# Exploring a nanobody's interface with a GCN5-related N-acetyltransferase

The target is a GCN5-related N-acetyltransferase from Catenulispora.

Target sequence: MGKVSYRYAHIEDLDAPTIYALLRLRQEVFIVEWGSSHLDIDGRDTEPSSVHLWAERDGDVLAAVRVVQESDDTLRIERLATRFGARGRGIAGRLLDYAVKMAGERRLLIDVPTALEPWAERFGFARAGDPFIAEGVQQVTMTH

Starting nanobody, numbered sequentially along the chain: EVQLVESGGGLVQAGGSLRLSCVASGIISSLDPAAWYRQPPGNERDWVATIIDDGTFYADSVKGRFTVSRDNAKNTLYLQMNSLEPEDTATYYCWDLRHSIWGQGTLVTVSS

Folding the sequences together gives this model.
Amino acid sequence: MGKVSYRYAHIEDLDAPTIYALLRLRQEVFIVEWGSSHLDIDGRDTEPSSVHLWAERDGDVLAAVRVVQESDDTLRIERLATRFGARGRGIAGRLLDYAVKMAGERRLLIDVPTALEPWAERFGFARAGDPFIAEGVQQVTMTH
Amino acid sequence: EVQLVESGGGLVQAGGSLRLSCVASGIISSLDPAAWYRQPPGNERDWVATIIDDGTFYADSVKGRFTVSRDNAKNTLYLQMNSLEPEDTATYYCWDLRHSIWGQGTLVTVSS
């Protein structure tokens, strides 16, 4: 069994099989597992400034996250998904660490349910604003 | 459809211990991320503990006394509560992020 590798790229540097695999994982997690009726593929996956980060092993995508441009100096983490069989191994946290490194001096935002706020703090994020309700869940924006 | 069933609550003397269980049922149920909340009588629901990925996290009021854990083979989330205090009296709920659902709750009453 091979080692987990962490990769990232803009859309122009992704081949069709890779972007297909990332979107398939998101469909598996958000639509099939979570039962979400919200549009997951929302047109932002192909923005030139968007970055896809993912974990893979032996050619299989284990986890993925998307970073989109919010403004000139601000990025936002979205669409964090980990395959069911790959959970509990710190992979999602490693993706956050890589997103922080990729962002550099730019401001990096993430919206998390308030129950996950302490987890995000482990990676250097801090609360940036008041909690709000989204999709029936209390959430908070956090910044790095 | 996913359902959560909490159990293990009851009446206990201060200083005692209880172990709560939350059994998840359904086709896809990983309890990751998952959390425990509690609702004291007449108050809002407060966060208690979270398990996510390879980490566990606790509210300051329960650190060192409570331990959250998970048995994936049994689709069960646990909360081990030690050194219980009257302030821990509440209905305890488990929460599963992926399905945005709550269990029915299990009542814990701590008497002095």
């Amino acid at each position: 069994m091979g080692k987990v590798s962490y990769r990232y790229a803009h859309i122009e540097d992704l081949d069709a099989p890779t972007i297909y695999a990332l979107l398939r994982l998101r469909q598996e997690v958000f639509i099939v597992e979570w039962g979400s009726s919200h549009l997951d593929i929302d047109g932002r996956d192909t923005e030139p400034s968007s970055v896809h980060l993912w974990a893979e092993r032996d050619g299989d995508v284990l986890a993925a996250v998307r970073v989109v441009q919010e403004s000139d100096d601000t990025l936002r983490i979205e669409r964090l998904a980990t395959r069911f069989g790959a959970r509990g191994r710190g992979i999602a946290g490693r993706l956050l660490d890589y997103a922080v490194k990729m962002a550099g001096e730019r401001r990096l935002l993430i919206d998390v349910p308030t129950a996950l706020e302490p987890w995000a703090e482990r990676f250097g994020f801090a609360r940036a604003g008041d909690p709000f309700i989204a999709e029936g869940v209390q959430q908070v924006t956090m910044t790095h | 459809e996913v359902q959560l069933v909490e159990s293990g609550g009851g009446l206990v003397q201060a200083g005692g211990s209880l172990r709560l269980s939350c059994v998840a049922s359904g086709i896809i149920s990983s309890l990751d991320p998952a959390a425990w909340y509690r609702q004291p009588p007449g108050n809002e629901r407060d966060w208690v503990a979270t398990i996510i990925d390879d980490g566990t996290f606790y509210a300051d009021s329960v650190k060192g006394r409570f331990t959250v854990s998970r048995d994936n083979a049994k689709n069960t989330l646990y909360l081990q509560m030690n050194s219980l205090e009257p302030e821990d009296t509440a209905t305890y709920y488990c929460w599963d992020l992926r399905h945005s659902i709550w269990g029915q709750g299990t009542l814990v009453t701590v008497s002095s």

All structures and binding outcomes here are computed predictions, not measurements.

## Asp32→Tyr

What happens when tyrosine replaces the binder's Asp32, a CDR1 residue that grazes the target's Arg87 and Gly88?

The candidate ranks worse than the starting design. Tyr32 rests against Arg87, but the binder's Ser30 and Asp53 each lose a hydrogen bond, and its Pro33 leaves target Leu116. The bulky ring probably displaces its neighbours.

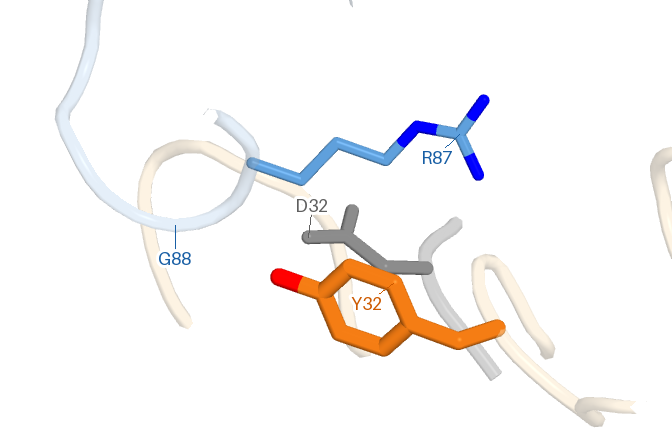
Asp32→Tyr beside target Arg87 and Gly88, with the old side chain gray, the new one orange and target residues blue. Dashes in these pictures mark polar contacts in a single prediction; the description keeps to bonds found in a majority of the models.

## Asp54→Tyr and Phe57→Pro

In CDR2, Asp54 forms a salt bridge with the target's Arg122, while Phe57 lies against its Pro118, Trp119 and Arg122. How do tyrosine at 54 and proline at 57 fare?

This is a far poorer predicted binder, with no reliable placement on the target. Losing the charge, losing the phenyl ring or constraining the backbone could each be responsible.

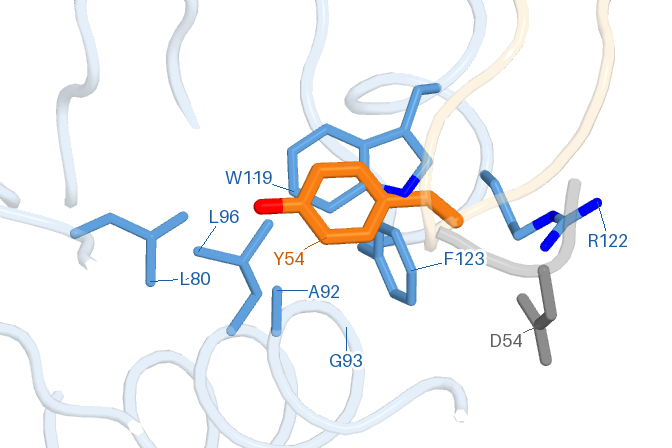
Asp54→Tyr laid onto the earlier pose, near target Trp119, Arg122 and Phe123.

## Thr50→Arg

What does arginine do in place of CDR2's Thr50, which hydrogen-bonds to the backbone of target Ala115?

The substitution is predicted to be strongly deleterious, and the binding arrangement becomes uncertain. A long, charged side chain probably has no room so near the target's helix.

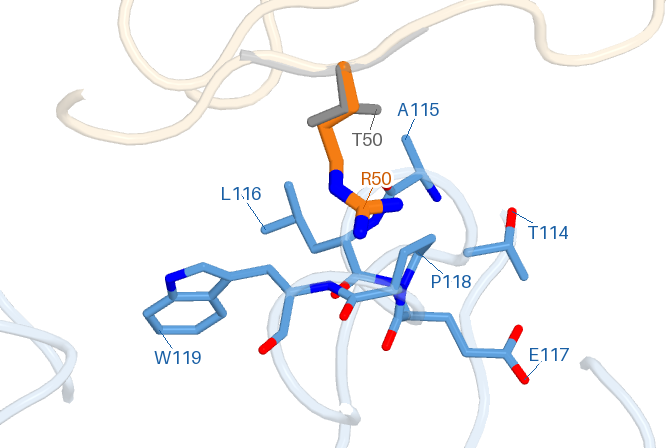
Thr50→Arg laid onto the earlier pose, beside target Thr114 through Trp119.

## Phe57→Ile

Suppose only the binder's Phe57 changes, to isoleucine. How does that suit the target patch of Pro118, Trp119 and Arg122 that the ring covers?

The candidate ranks far worse and yields no trustworthy complex. Isoleucine is hydrophobic too, which suggests that this patch also needs the reach or flat face of phenylalanine.

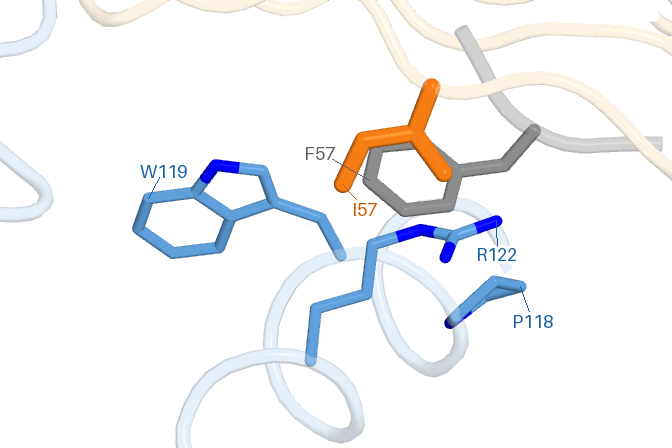
Phe57→Ile with target Pro118, Trp119 and Arg122.

## Asp53→Glu

CDR2's Asp53 hydrogen-bonds to the backbone of the target's Gly88, Arg89 and Gly90. What follows when glutamate extends it by one carbon?

The result is a poorer predicted binder. Glu53 touches Gly88 and Gly90 but bonds to the backbone of target Ala92 instead, and binder Ser30 loses its bond to target Arg87. The shorter acid seems better placed to meet this loop's backbone amides.

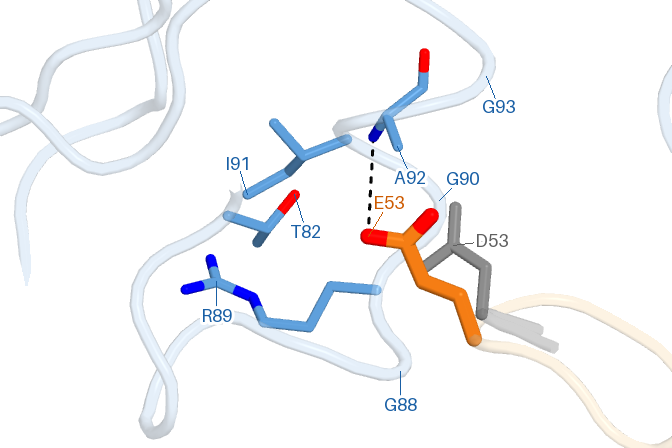
Asp53→Glu beside target Gly88 through Gly93.

## Ser30→Ala and Asp54→Gln

CDR1's Ser30 touches target Phe84 and hydrogen-bonds to Arg87, while CDR2's Asp54 pairs with target Arg122. What if they become alanine and glutamine, respectively?

Together the substitutions are predicted to be deleterious. Ala30 makes no lasting contact, and Gln54 turns to the target's Gly88 and Arg89, leaving the salt bridge broken. Binder Asp53 also loses bonds to that loop. Either substitution could account for the decline.

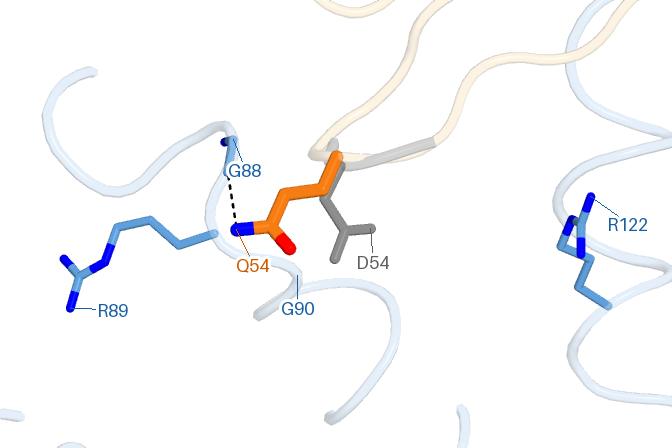
Asp54→Gln with target Gly88, Arg89, Gly90 and Arg122.

## Phe57→His

How does histidine, another flat ring, compare with the binder's Phe57 against target Pro118, Trp119 and Arg122?

It ranks far worse, and no dependable pose emerges. Histidine is smaller and more polar. Taken with isoleucine, this suggests that the position needs a side chain both broad and hydrophobic.

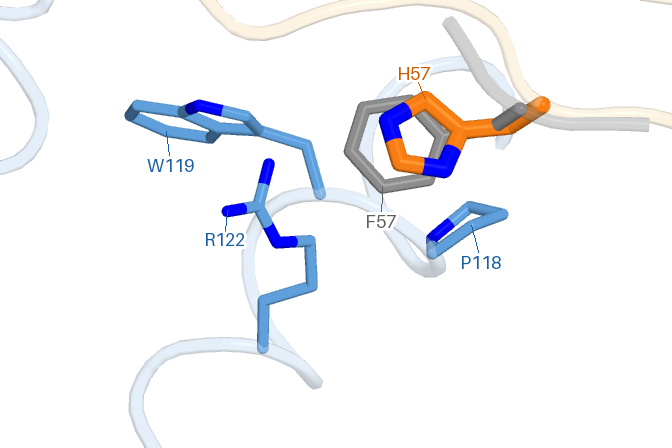
Phe57→His with target Pro118, Trp119 and Arg122.

## Ser30→Asp and Ser100→Gly

The binder's Ser30 meets target Phe84 and Arg87, while its Ser100, in CDR3, only brushes target Glu135 and Val137. What comes of aspartate at 30 and glycine at 100?

This candidate ranks better and becomes the running best, carrying both substitutions forward. Asp30 keeps the Phe84 contact and forms a salt bridge with Arg87, though it also sits near the target's acidic Glu33. Gly100 has no persistent partner. The salt bridge is a plausible cause, but the two substitutions' effects cannot be separated.

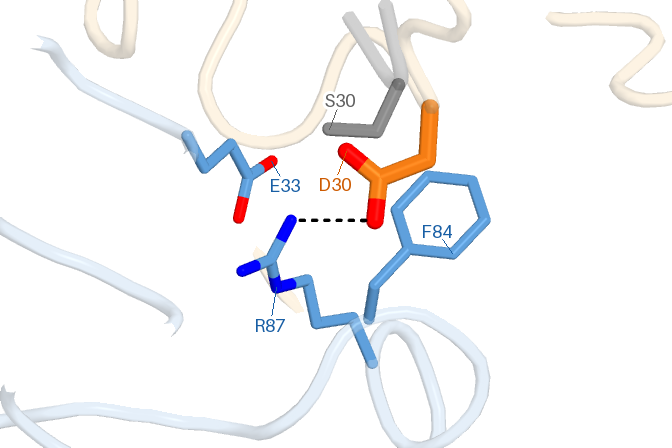
Ser30→Asp with target Glu33, Phe84 and Arg87.

## Ile28→Gly

In the running best, CDR1's Ile28 leans on target Phe84. What is the effect of removing its side chain?

Glycine is predicted to be deleterious. It only skims target Glu33 and Phe84, and binder Trp95 parts from target Pro113. Lost hydrophobic contact or a looser loop may outweigh the contacts gained elsewhere in CDR3.

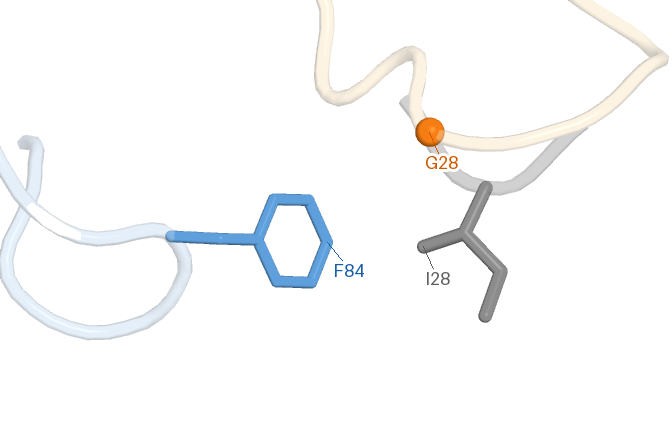
Ile28→Gly beside target Phe84.

## Ile52→Leu

CDR2's Ile52 nestles against the target's Leu116 and Trp119. How does its isomer leucine fare?

The candidate is a far poorer predicted binder. Leu52 keeps Trp119 but loses Leu116. The binder's framework gains hydrogen bonds, while CDR1 loses its Phe84 contacts and its salt bridge to target Arg87. Moving the side chain's branch point appears to shift how the whole nanobody sits.

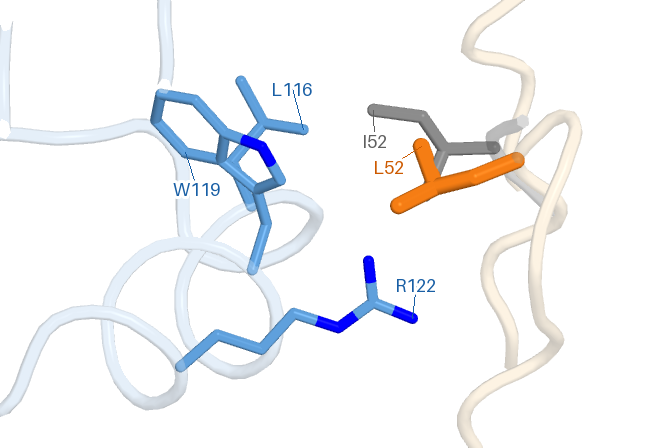
Ile52→Leu with target Leu116, Trp119 and Arg122, the old binder laid onto the new pose.

## Asp32→Thr and Asp53→Glu

The binder's Asp32 now touches target Arg87 and bonds to the Gly88 backbone, while its Asp53 bonds to the target backbone at Gly88, Arg89, Gly90 and Gly93. What happens with threonine at 32 and glutamate at 53?

The pair ranks worse. Thr32 scarcely reaches Arg87, Glu53 merely touches Gly88, and those backbone bonds disappear along with binder Asp30's salt bridge. Glutamate was unfavorable alone in the starting design, so it may explain the result, leaving threonine's share unclear.

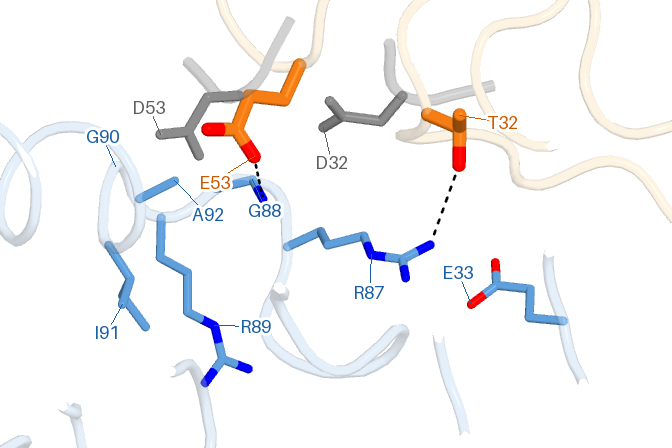
Asp32→Thr and Asp53→Glu with target Glu33 and Arg87 through Ala92.

## Gly100→Asn

The binder's Gly100 has no consistent contact with the target. What does asparagine do here?

It is predicted to be beneficial and joins the running best. Asn100 reaches the target's Trp34 and Val137. This added surface probably outweighs two losses in CDR1: Ile28's contact with target Phe84 and Asp32's bond to target Gly88.

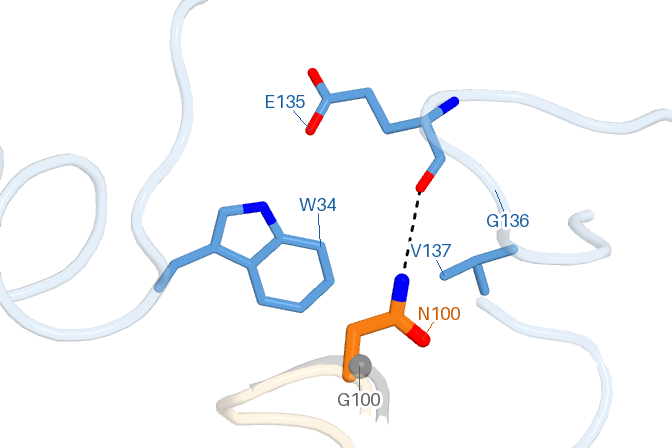
Gly100→Asn with target Trp34, Glu135, Gly136 and Val137.

## Leu97→Tyr

What if tyrosine replaces CDR3's Leu97, which sits against the target's Pro113 and Leu116?

The substitution is predicted to be neutral, so leucine stays. Tyr97 keeps Pro113 and exchanges Leu116 for target Trp34, while a bond to target Gly88 passes from binder Asp53 to Asp32. Gains and losses seem to cancel.

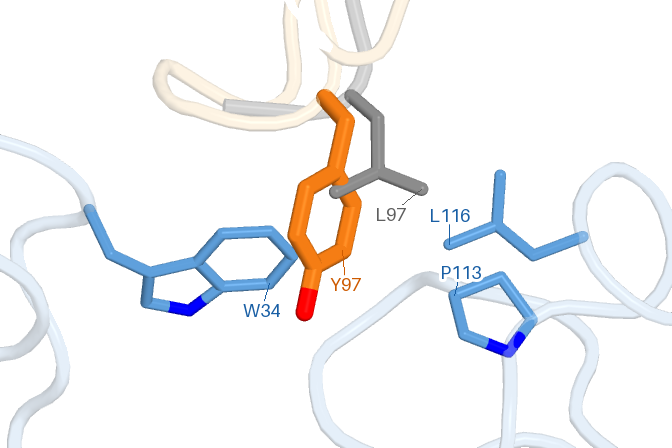
Leu97→Tyr with target Trp34, Pro113 and Leu116.

## Arg98→Asp

CDR3's Arg98 touches both the target's negative Glu33 and its positive Arg87. What does reversing the charge with aspartate do?

It gives a better predicted binder, which becomes the running best. Asp98 forms a salt bridge with Arg87, and its backbone hydrogen-bonds to that of target Trp34. In CDR1, Ile28 regains target Phe84, and Asp30 bonds to the backbone of target Gly85. Turning repulsion from Arg87 into attraction is the likely reason.

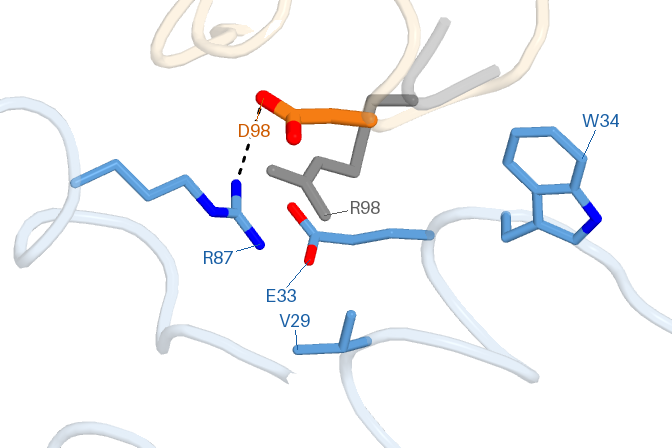
Arg98→Asp with target Val29, Glu33, Trp34 and Arg87.

## Thr50→Val

The binder's Thr50 still bonds to the backbone of target Ala115. How does valine, similar in shape but without a hydroxyl, compare?

The candidate ranks about the same, and threonine is retained. Val50 loses the bond and lightly touches target Ala115 and Leu116. Given the arginine result, compact size probably matters more here than hydrogen bonding.

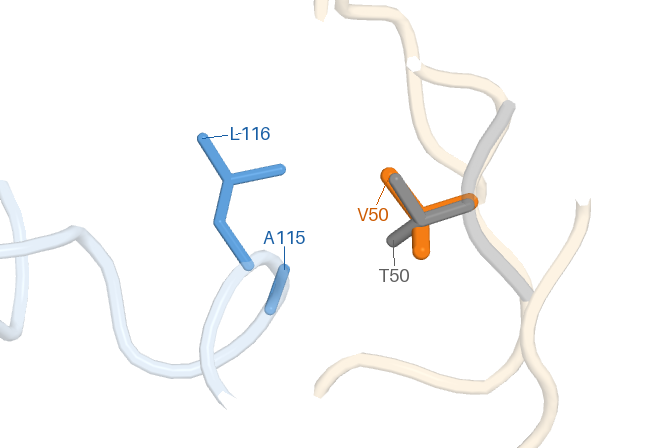
Thr50→Val with target Ala115 and Leu116.

## Ile28→Gly alongside Asp98 and Asn100

With Asp98 and Asn100 in the binder, its Ile28 again rests on target Phe84. What does glycine do in this setting?

Here it is predicted to be neutral and is not adopted. Gly28 makes only glancing contacts, while the binder's hydrogen bonds around target Gly88 rearrange. The added CDR3 contacts may make Ile28 less necessary, a reminder that a substitution's effect can depend on the surrounding sequence.

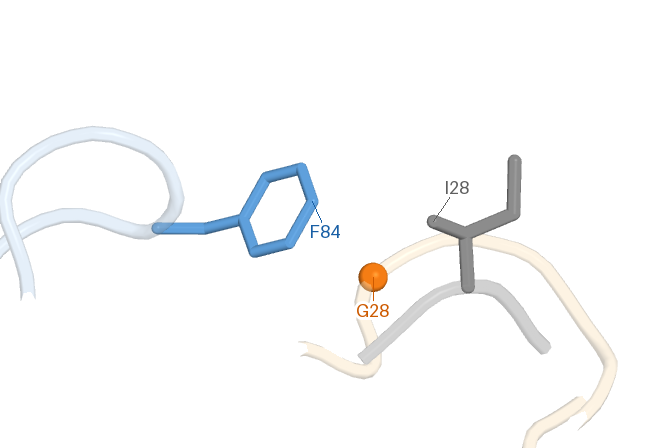
Ile28→Gly next to target Phe84.

## Ile52→Phe

How does a larger phenylalanine fare where the binder's Ile52 meets target Leu116 and Trp119?

It ranks far worse. Phe52 touches both residues, but binder Asp98 loses its packing against target Arg87 and comes near the like-charged Glu33. The ring may nudge the nanobody out of position, though the contacts alone do not explain so large a drop.

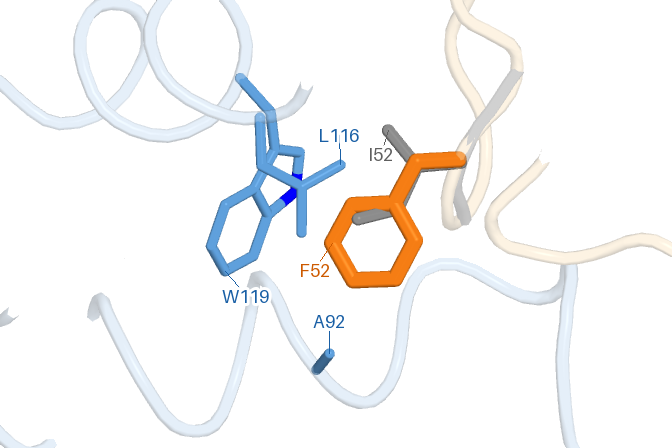
Ile52→Phe with target Ala92, Leu116 and Trp119.

## The overall best design

The best design carries Ser30→Asp, Arg98→Asp and Ser100→Asn, the last reached by way of glycine. It ranks far better than the start, and its interface is predicted with confidence.

Its sequence is: EVQLVESGGGLVQAGGSLRLSCVASGIISDLDPAAWYRQPPGNERDWVATIIDDGTFYADSVKGRFTVSRDNAKNTLYLQMNSLEPEDTATYYCWDLDHNIWGQGTLVTVSS

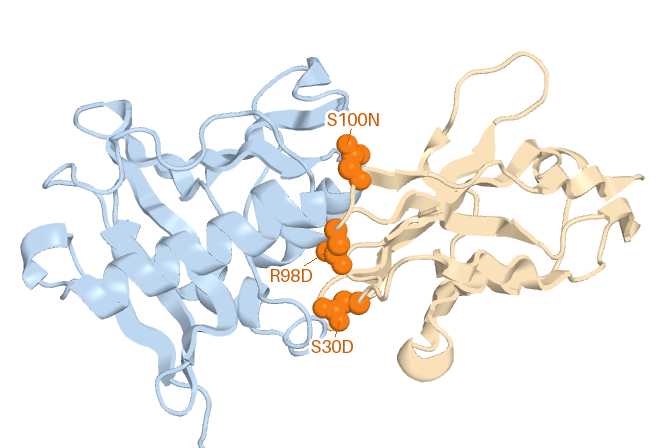
The final complex, with the target pale blue, the binder pale orange and side chains that differ from the start as orange spheres.

## What this target wants from a binder

Around the target's loop from Phe84 to Gly90, the predictions favor short acidic side chains. Binder aspartates at 30 and 98 pair with target Arg87, although only the change at 98 was tested alone. Aspartates at 32 and 53 hydrogen-bond to the target backbone, and candidates with tyrosine at 32 or glutamate at 53 rank worse.

Against the target's helix from Ala115 to Arg122, the predictions favor a precise hydrophobic fit from binder Ile52 and Phe57, flanked by framework Tyr37 and Trp47. Position 50 accepts a compact threonine or valine. Binder Asp54's salt bridge to Arg122 looks worth keeping, though that residue was never changed alone.

Near target Trp34, asparagine is preferred to glycine at binder position 100, and position 97 accepts leucine or tyrosine. The need for binder Ile28 depends on the rest of the design. Above all, the predictions argue against arginine at 50 and against reshaping 52 or 57, where even conservative substitutions rank far worse.